The target is a glyoxalase/bleomycin resistance-like N-terminal domain-containing protein from Paenibacillaceae. Its binding site combines largely hydrophobic strands, a helix bearing two phenylalanines, and loops rich in polar and charged residues.

Target sequence: MTYSPKMTFINIPVQDLERSKKFFLALDMEFKEEMTNDEAACLVVNDNTFIMLLTHPFYSKFIRKDIANSSTSELILALSADSREHVNEIVGKALEAGASEPIEGQDMGFMFTRSFEDLDGHLFEVMFYDPSAAAEAFSQEQEK

We begin with a helical minibinder of 68 residues: SIMKKVFDFFTKAGKKSREGARAFQILPPFLAEMEDPNKLTEEELEFLYALMKEYGISIEEFEKEVLN

In silico complex, binder last:
Amino acid sequence: MTYSPKMTFINIPVQDLERSKKFFLALDMEFKEEMTNDEAACLVVNDNTFIMLLTHPFYSKFIRKDIANSSTSELILALSADSREHVNEIVGKALEAGASEPIEGQDMGFMFTRSFEDLDGHLFEVMFYDPSAAAEAFSQEQEK
Amino acid sequence: SIMKKVFDFFTKAGKKSREGARAFQILPPFLAEMEDPNKLTEEELEFLYALMKEYGISIEEFEKEVLN
């Protein structure tokens, strides 16, 4: 029997909760207000996946180690998008809201990716996979 | 909503102690599965009471702040 949880909650620490809420709202994302207050905010990724933004003091209650700083990497959050235009729109909104784009994006034809670091240095990768372009690339490769 | 009152109550408990924090960690999946955000079923209430007993969280305060 495979362990397949119905829901996923990803907890990440933020230095300024209201600032972070404004940032993700600027990306046209939504919060579950019933699970949002001055210590925690529930960012909706989809029906079964949520990112809990926690203040540093509150987050520290759940761990025994130091919270990672801007000089260390702890995770990458990879999110899909519906088109190249959608990838560019999301990253563009993030940059306008104060994010940075330290890693160059890639367009391989069958896949287009860009990334941004949010205001706390969390790395988000936004990607579009184009199955029709992938099929054409494979066919052309086989003709060689 | 009742969901928000429960969330706020357990957030506050989590700020007060590590026992409260452990109780808070269990809460998000439970809240996301609530049948009605404005109403606790008997089973949902029994679960919350058991959780509060296990982690030493005041049921009296919960009843005043959430069920009042």
């Amino acid at each position: 029997m495979t362990y397949s949880p119905k829901m996923t909650f990803i907890n990440i620490p933020v230095q300024d909760l209201e600032r972070s809420k404004k940032f993700f709202l600027a990306l046209d994302m939504e919060f579950k207000e019933e699970m949002t207050n001055d210590e925690a905010a529930c960012l909706v990724v989809n029906d079964n996946t949520f990112i809990m933004l926690l203040t540093h003091p509150f987050y520290s209650k759940f761990i025994r180690k130091d919270i990672a700083n801007s000089s260390t990497s702890e995770l990458i959050l990879a999110l899909s998008a519906d088109s190249r235009e959608h990838v560019n729109e999301i990253v563009g909104k993030a940059l306008e809201a104060g994010a940075s784009e330290p890693i160059e994006g890639q367009d391989m034809g069958f896949m287009f990716t860009r990334s941004f670091e949010d205001l706390d240095g969390h790395l988000f990768e936004v990607m579009f996979y184009d199955p029709s372009a992938a099929a054409e690339a494979f066919s052309q490769e086989q003709e060689k | 909503s009742i969901m928000k009152k429960v969330f706020d109550f357990f957030t506050k408990a989590g700020k007060k102690s590590r026992e409260g924090a452990r109780a808070f960690q269990i809460l998000p999946p439970f809240l996301a599965e609530m049948e009605d955000p404005n109403k606790l079923t008997e089973e949902e209430l029994e679960f919350l009471y058991a959780l509060m007993k296990e982690y030493g969280i005041s049921i009296e305060e919960f009843e005043k702040e959430v069920l009042n």

Each round makes one or two replacements in the current lead, meaning the best design so far, and is judged against it. All structures and outcomes here come from computation, and none has been measured experimentally.

## Round 1: positions 4 and 24

With K to Y at position 4 and F to I at position 24, interaction with the target is predicted to be disfavoured. In the starting binder, K4 lies against target E34 and hydrogen-bonds to the T36 backbone, while binder F24 rests on target F58 and F62. The variant cannot be placed reliably, so its contacts are unknown, and this round cannot apportion the blame.

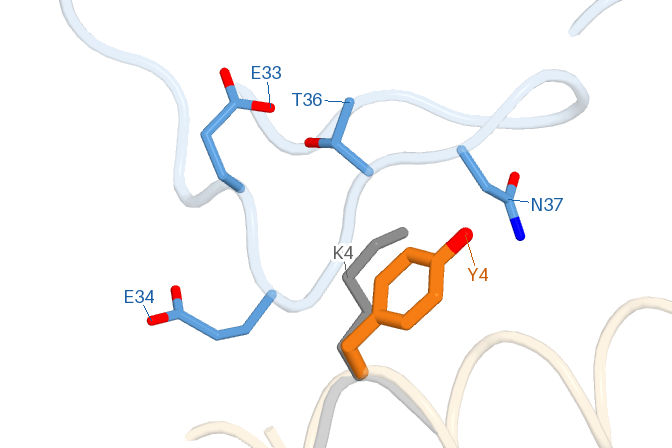
K to Y at position 4 near target E34 and T36, with the old side chain gray, the new one orange and target residues blue. Here and below, any dashes link polar atoms that lie close in one sampled model; some don't hold up in repeat predictions, and the text doesn't count them.

## Round 2: position 24

For F to I at position 24 alone, the computed verdict is an impaired binder. Isoleucine still touches target F58 and F62, but a smaller, branched side chain probably covers those rings less well than another aromatic does.

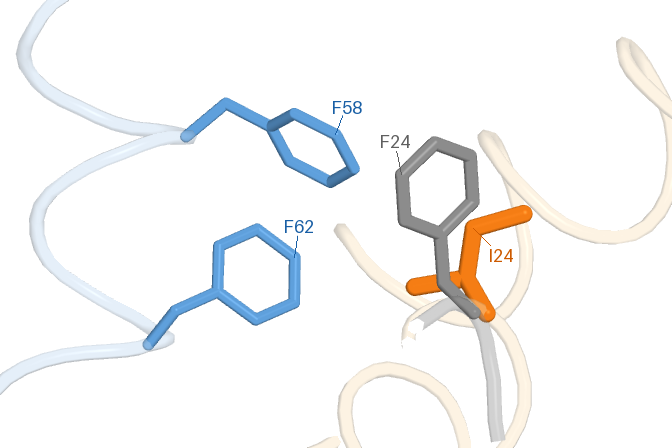
F to I at position 24, beside target F58 and F62.

## Round 3: positions 7 and 25

Given F to S at position 7 and Q to Y at position 25, affinity is expected to decrease. Binder F7 nestles among target M35, T36, N37, A40 and M52, and binder Q25 leans on target F62. No dependable structure emerges for the variant, though serine is plausibly too small to fill the ring's place.

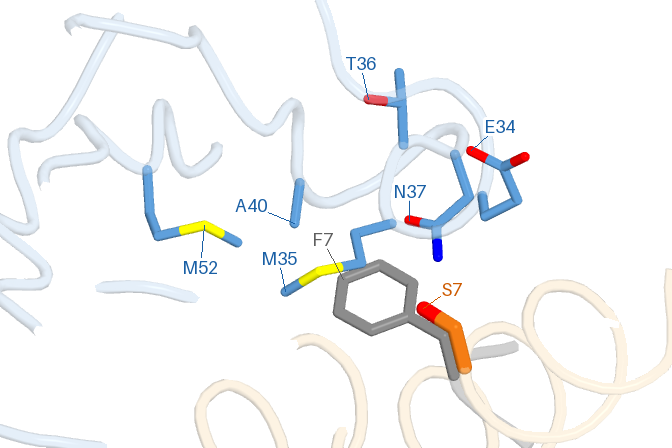
F to S at position 7, among target M35, T36, N37, A40 and M52.

## Round 4: position 7

With Q in place of F at position 7, modelled recognition is poorer than in the current lead. Glutamine keeps contact with target M35 and hydrogen-bonds to its backbone, but gives up T36, N37, A40 and M52. Binder R18 also loses its bond to the target K61 backbone, and binder P28 its contact with M35. The new hydrogen bond apparently cannot repay the lost packing.

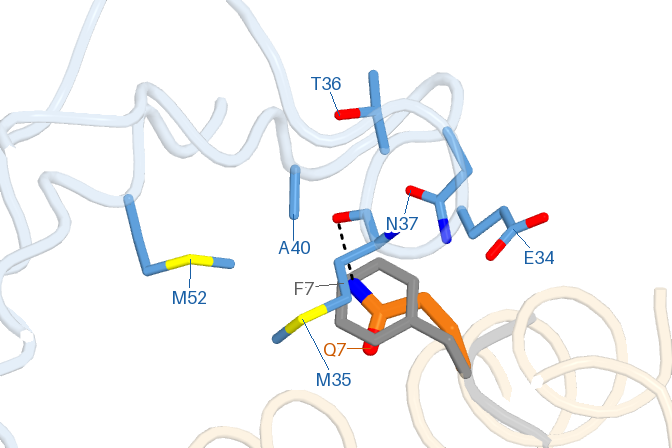
F to Q at position 7, with target M35, A40 and M52.

## Round 5: position 24

Our model suggests that F to W at position 24 enhances recognition of the target. From the binder's second helix, tryptophan retains target F58 and F62 and extends to A40, M52 and L54 on the strands. Taken with the isoleucine result, this implies a hydrophobic hollow that a larger ring fills better. W24 is carried forward.

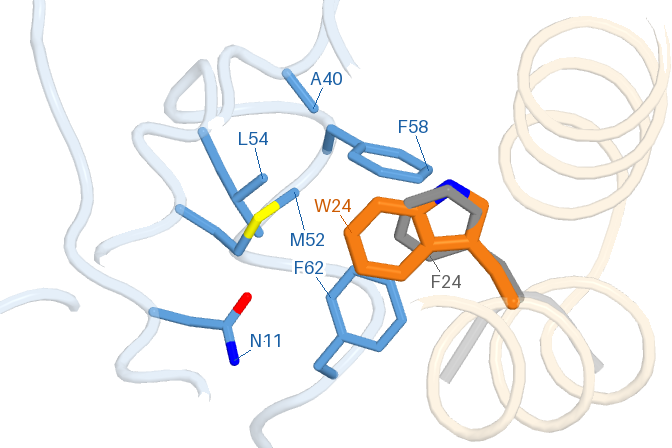
F to W at position 24, among target A40, M52, L54, F58 and F62.

## Round 6: position 33

Under the replacement of E to Q at position 33, the predicted interaction is unaffected. In the current lead, E33 forms a salt bridge with target K6 and touches target M7. Glutamine keeps only the M7 contact, so the bridge seems to contribute little, as is common for ion pairs exposed to water.

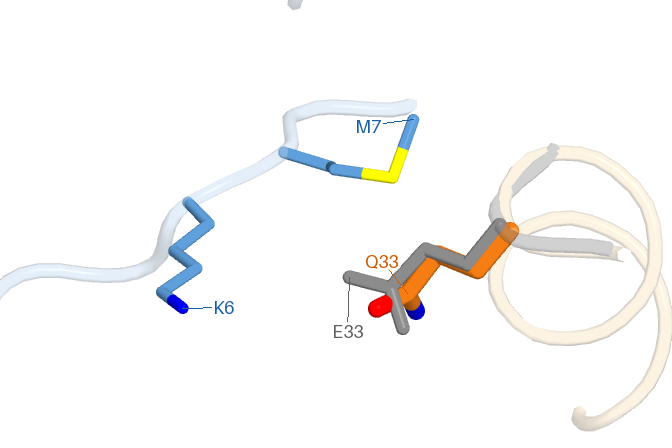
E to Q at position 33, beside target K6 and M7.

## Round 7: position 15

The computed verdict on K to L at position 15 is an equivalent binder. Like lysine, leucine lies against target E39 and F58, and its backbone hydrogen-bonds to target K61. The salt bridge to E39 disappears, as does that between binder E33 and target K6. Nonpolar contact may make up for the missing charge, and the current lead keeps K15.

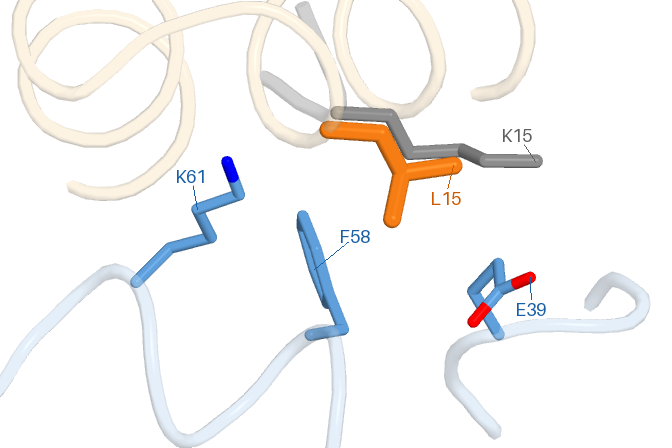
K to L at position 15, near target E39, F58 and K61.

## Round 8: positions 7 and 15

With F to W at position 7 and K to S at position 15, predicted affinity decreases. Binder W7 gains a hydrogen bond to the target M35 backbone but loses N37 and A40. Binder S15 exchanges lysine's salt bridge and packing for a hydrogen bond to target E39, and binder W24 parts from target M52. The larger ring may fit awkwardly, but either replacement could be responsible.

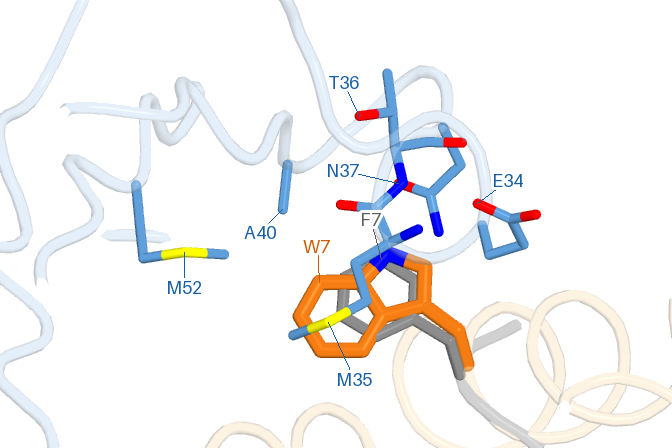
F to W at position 7, among target M35, T36, N37, A40 and M52.

## Round 9: position 1

In the variant with S to H at position 1, modelled recognition about equals that of the current lead. Serine only grazes target E34, whereas histidine rests against it and forms a hydrogen bond. Meanwhile, binder E33 loses its bridge to target K6. A bond from a presumably mobile chain end may be worth little, and S1 stays.

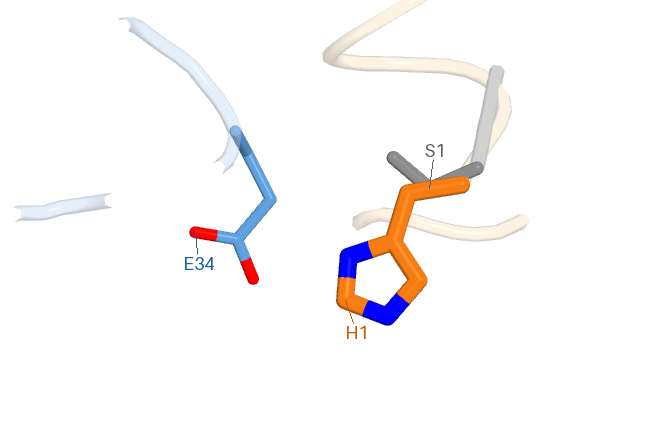
S to H at position 1, beside target E34.

## Round 10: position 7

Our model suggests that F to R at position 7 greatly hinders recognition. It finds no trustworthy arrangement of the complex, so we can reason only from the old contacts. Burying a charge where phenylalanine meets target M35, A40 and M52 would likely be very costly.

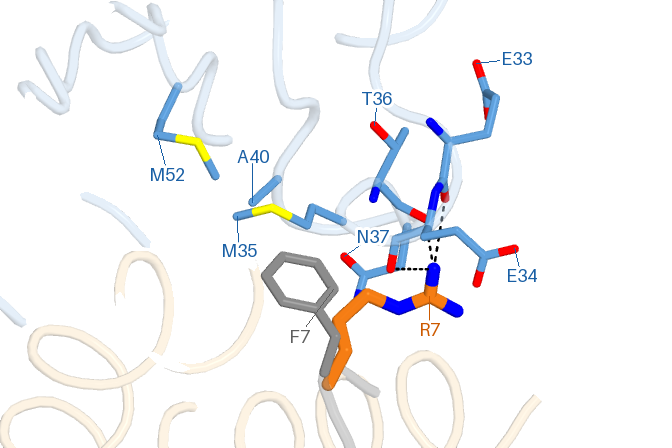
F to R at position 7, near target M35, A40 and M52.

## Round 11: positions 15 and 32

With K to M at position 15 and A to V at position 32, interaction is predicted to be favoured. Methionine preserves lysine's contacts with target E39, F58 and K61, apart from the salt bridge. Where alanine reaches only target M7, valine also meets F9, M35 and F50, and binder P29 now touches M7 too. The wider hydrophobic contact is a plausible cause, although neither replacement is tested alone. Both are carried forward.

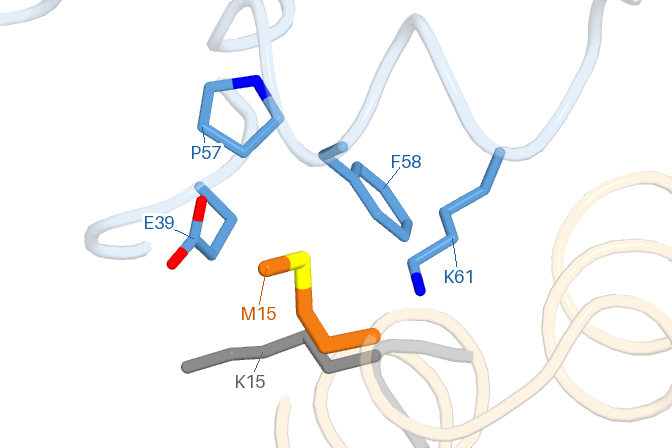
K to M at position 15, near target E39, F58 and K61.

## Round 12: positions 7 and 25

For F to G at position 7 with Q to M at position 25, the predicted verdict is an impaired binder. Methionine keeps target F62 and adds N11, while glycine, lacking a side chain, merely brushes target N37. Emptying the ring's space probably outweighs any gain, though the effects are not separated.

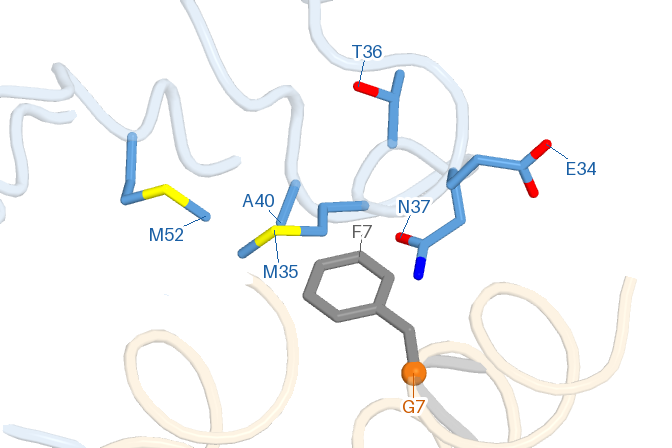
F to G at position 7, with target M35, N37, A40 and M52.

## Round 13: position 1

After S to N at position 1, affinity is expected to stay put. Asparagine, like serine, hardly reaches target E34, so this exchange of small polar residues offers the interface nothing new.

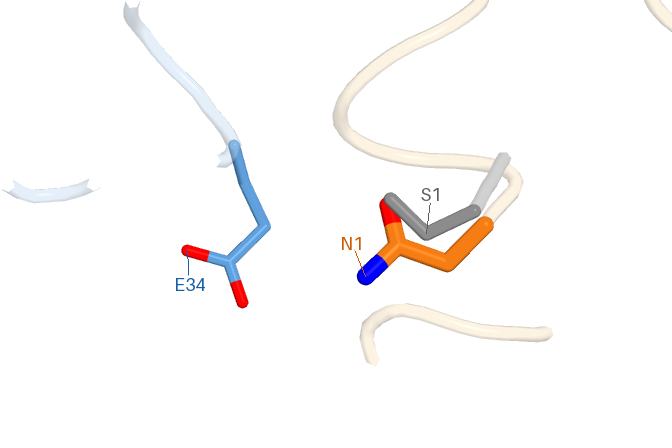
S to N at position 1, near target E34.

## Round 14: position 28

With P to L at position 28, modelled recognition improves over the current lead. Leucine keeps proline's contacts with target F9 and M35 and reaches on to M52, while binder Q25 gains a hydrogen bond to target N11. Fuller hydrophobic packing is a likely reason, and removing a proline may also ease the second helix. L28 is carried forward.

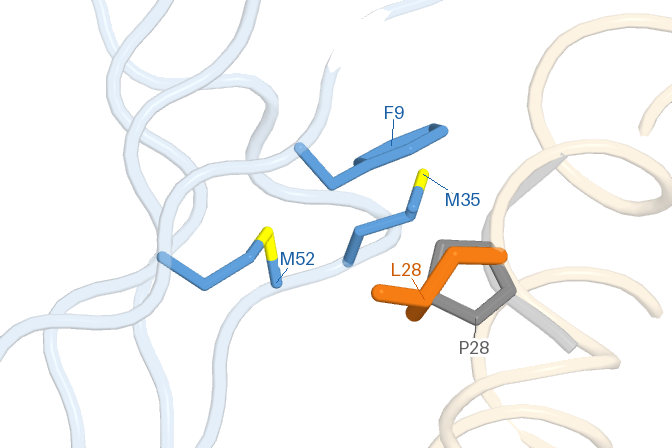
P to L at position 28, among target F9, M35 and M52.

## Round 15: position 16

Our model suggests that K to E at position 16 does not affect recognition. Both side chains make only glancing contact with target K61, presumably too little for the charge reversal to matter. K16 stays.

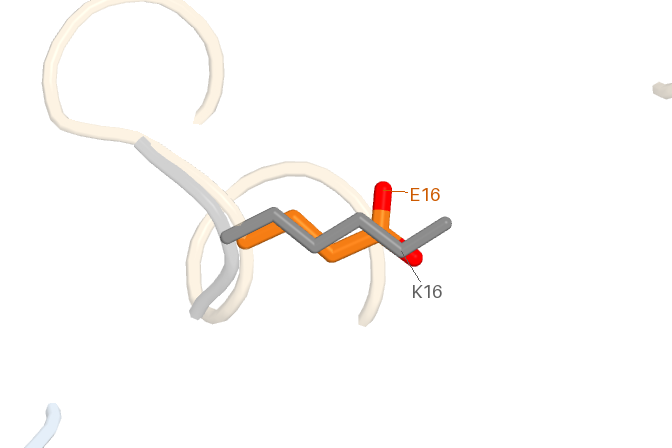
K to E at position 16, with no target residue close enough to be drawn.

## Round 16: position 4

With K to E at position 4, the computed interaction is disfavoured. Glutamate still lies against target E34 but loses the hydrogen bond to the T36 backbone. That loss and repulsion between neighbouring acids probably explain the result, despite a new contact between binder R18 and target R64.

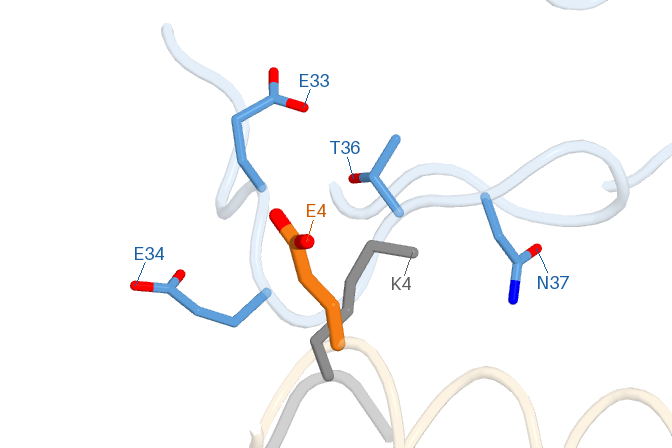
K to E at position 4, near target E34 and T36.

## Round 17: position 15

For M to R at position 15, the modelled verdict is an equivalent binder. Arginine forms salt bridges with target D38 and E39 but leaves F58. Elsewhere, binder R18 gains contact with target R64, and binder F7 loses target A40. Gains and losses seem to cancel, and M15 remains.

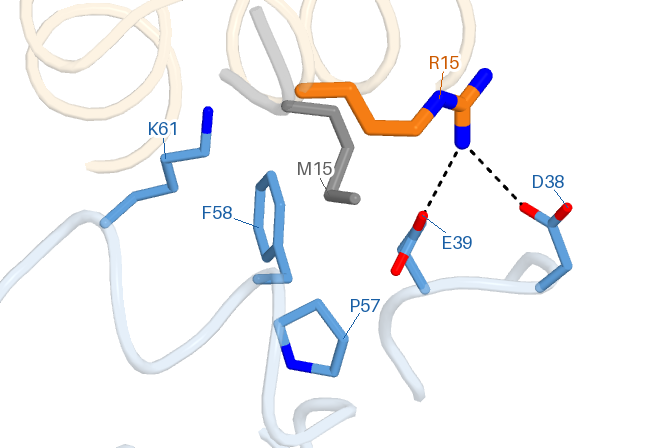
M to R at position 15, near target D38, E39, F58 and K61.

## Round 18: positions 8 and 25

Given D to L at position 8 and Q to Y at position 25, affinity is expected to fall. Leucine touches target N37 without aspartate's hydrogen bond, and tyrosine rests on target F62 instead of bonding to N11. Binder W24 also loses target A40. The polar bonds may matter, but we cannot say which replacement does the harm.

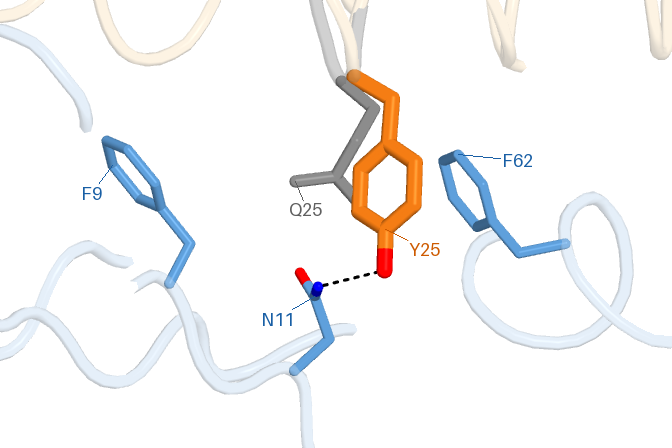
Q to Y at position 25, near target F9, N11 and F62.

## Round 19: position 1

With S to Y at position 1, predicted recognition is on a par with the current lead. Tyrosine settles against target E34, which serine only skims, but added contact at this chain end again appears unimportant. S1 is retained.

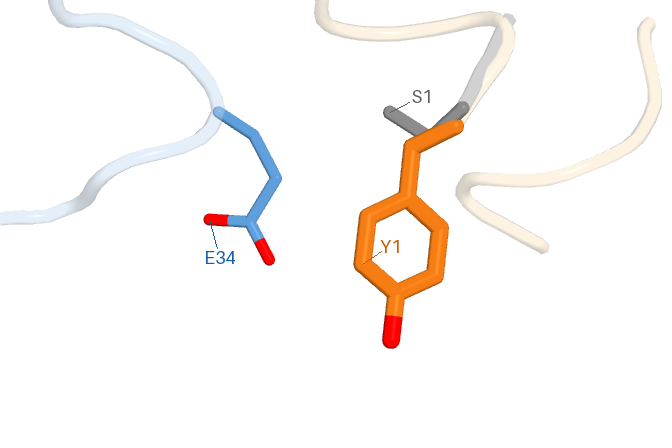
S to Y at position 1, beside target E34.

## What this target wants from a binder

The best design overall is that of round 14, which carries M15, W24, L28 and V32. It is predicted to bind far better than the starting design, and its interface is modelled with confidence.

Final sequence: SIMKKVFDFFTKAGMKSREGARAWQILLPFLVEMEDPNKLTEEELEFLYALMKEYGISIEEFEKEVLN

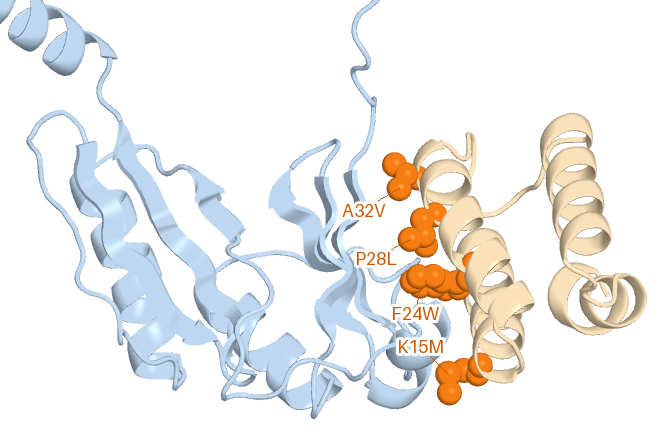
The whole final complex, with the target pale blue, the binder pale orange and the side chains that differ from the start as orange spheres.

The predictions favour a hydrophobic interface built around two aromatic binder residues. Position 7 prefers phenylalanine, set between the target's M35 to N37 loop and its strands. Position 24 prefers tryptophan, which spans from target F58 and F62 to A40, M52 and L54. Leucine at position 28 extends this surface over target F9, M35 and M52. Valine at position 32, favoured in company with M15, continues it to target M7 and F50.

Around this core, the favoured design keeps hydrogen bonds from binder K4 to the target T36 backbone, from binder D8 and T11 to target N37, and from binder Q25 to target N11. Position 15 accepts long side chains, whether positive or nonpolar, while the replacements tried at positions 1, 16 and 33 make little difference.

The predictions argue against an acid at position 4, a smaller aliphatic residue at position 24, and giving up the polar residues at positions 8 and 25 together. Above all, they argue against disturbing F7: every variant lacking it fares worse, and arginine does so by the widest margin.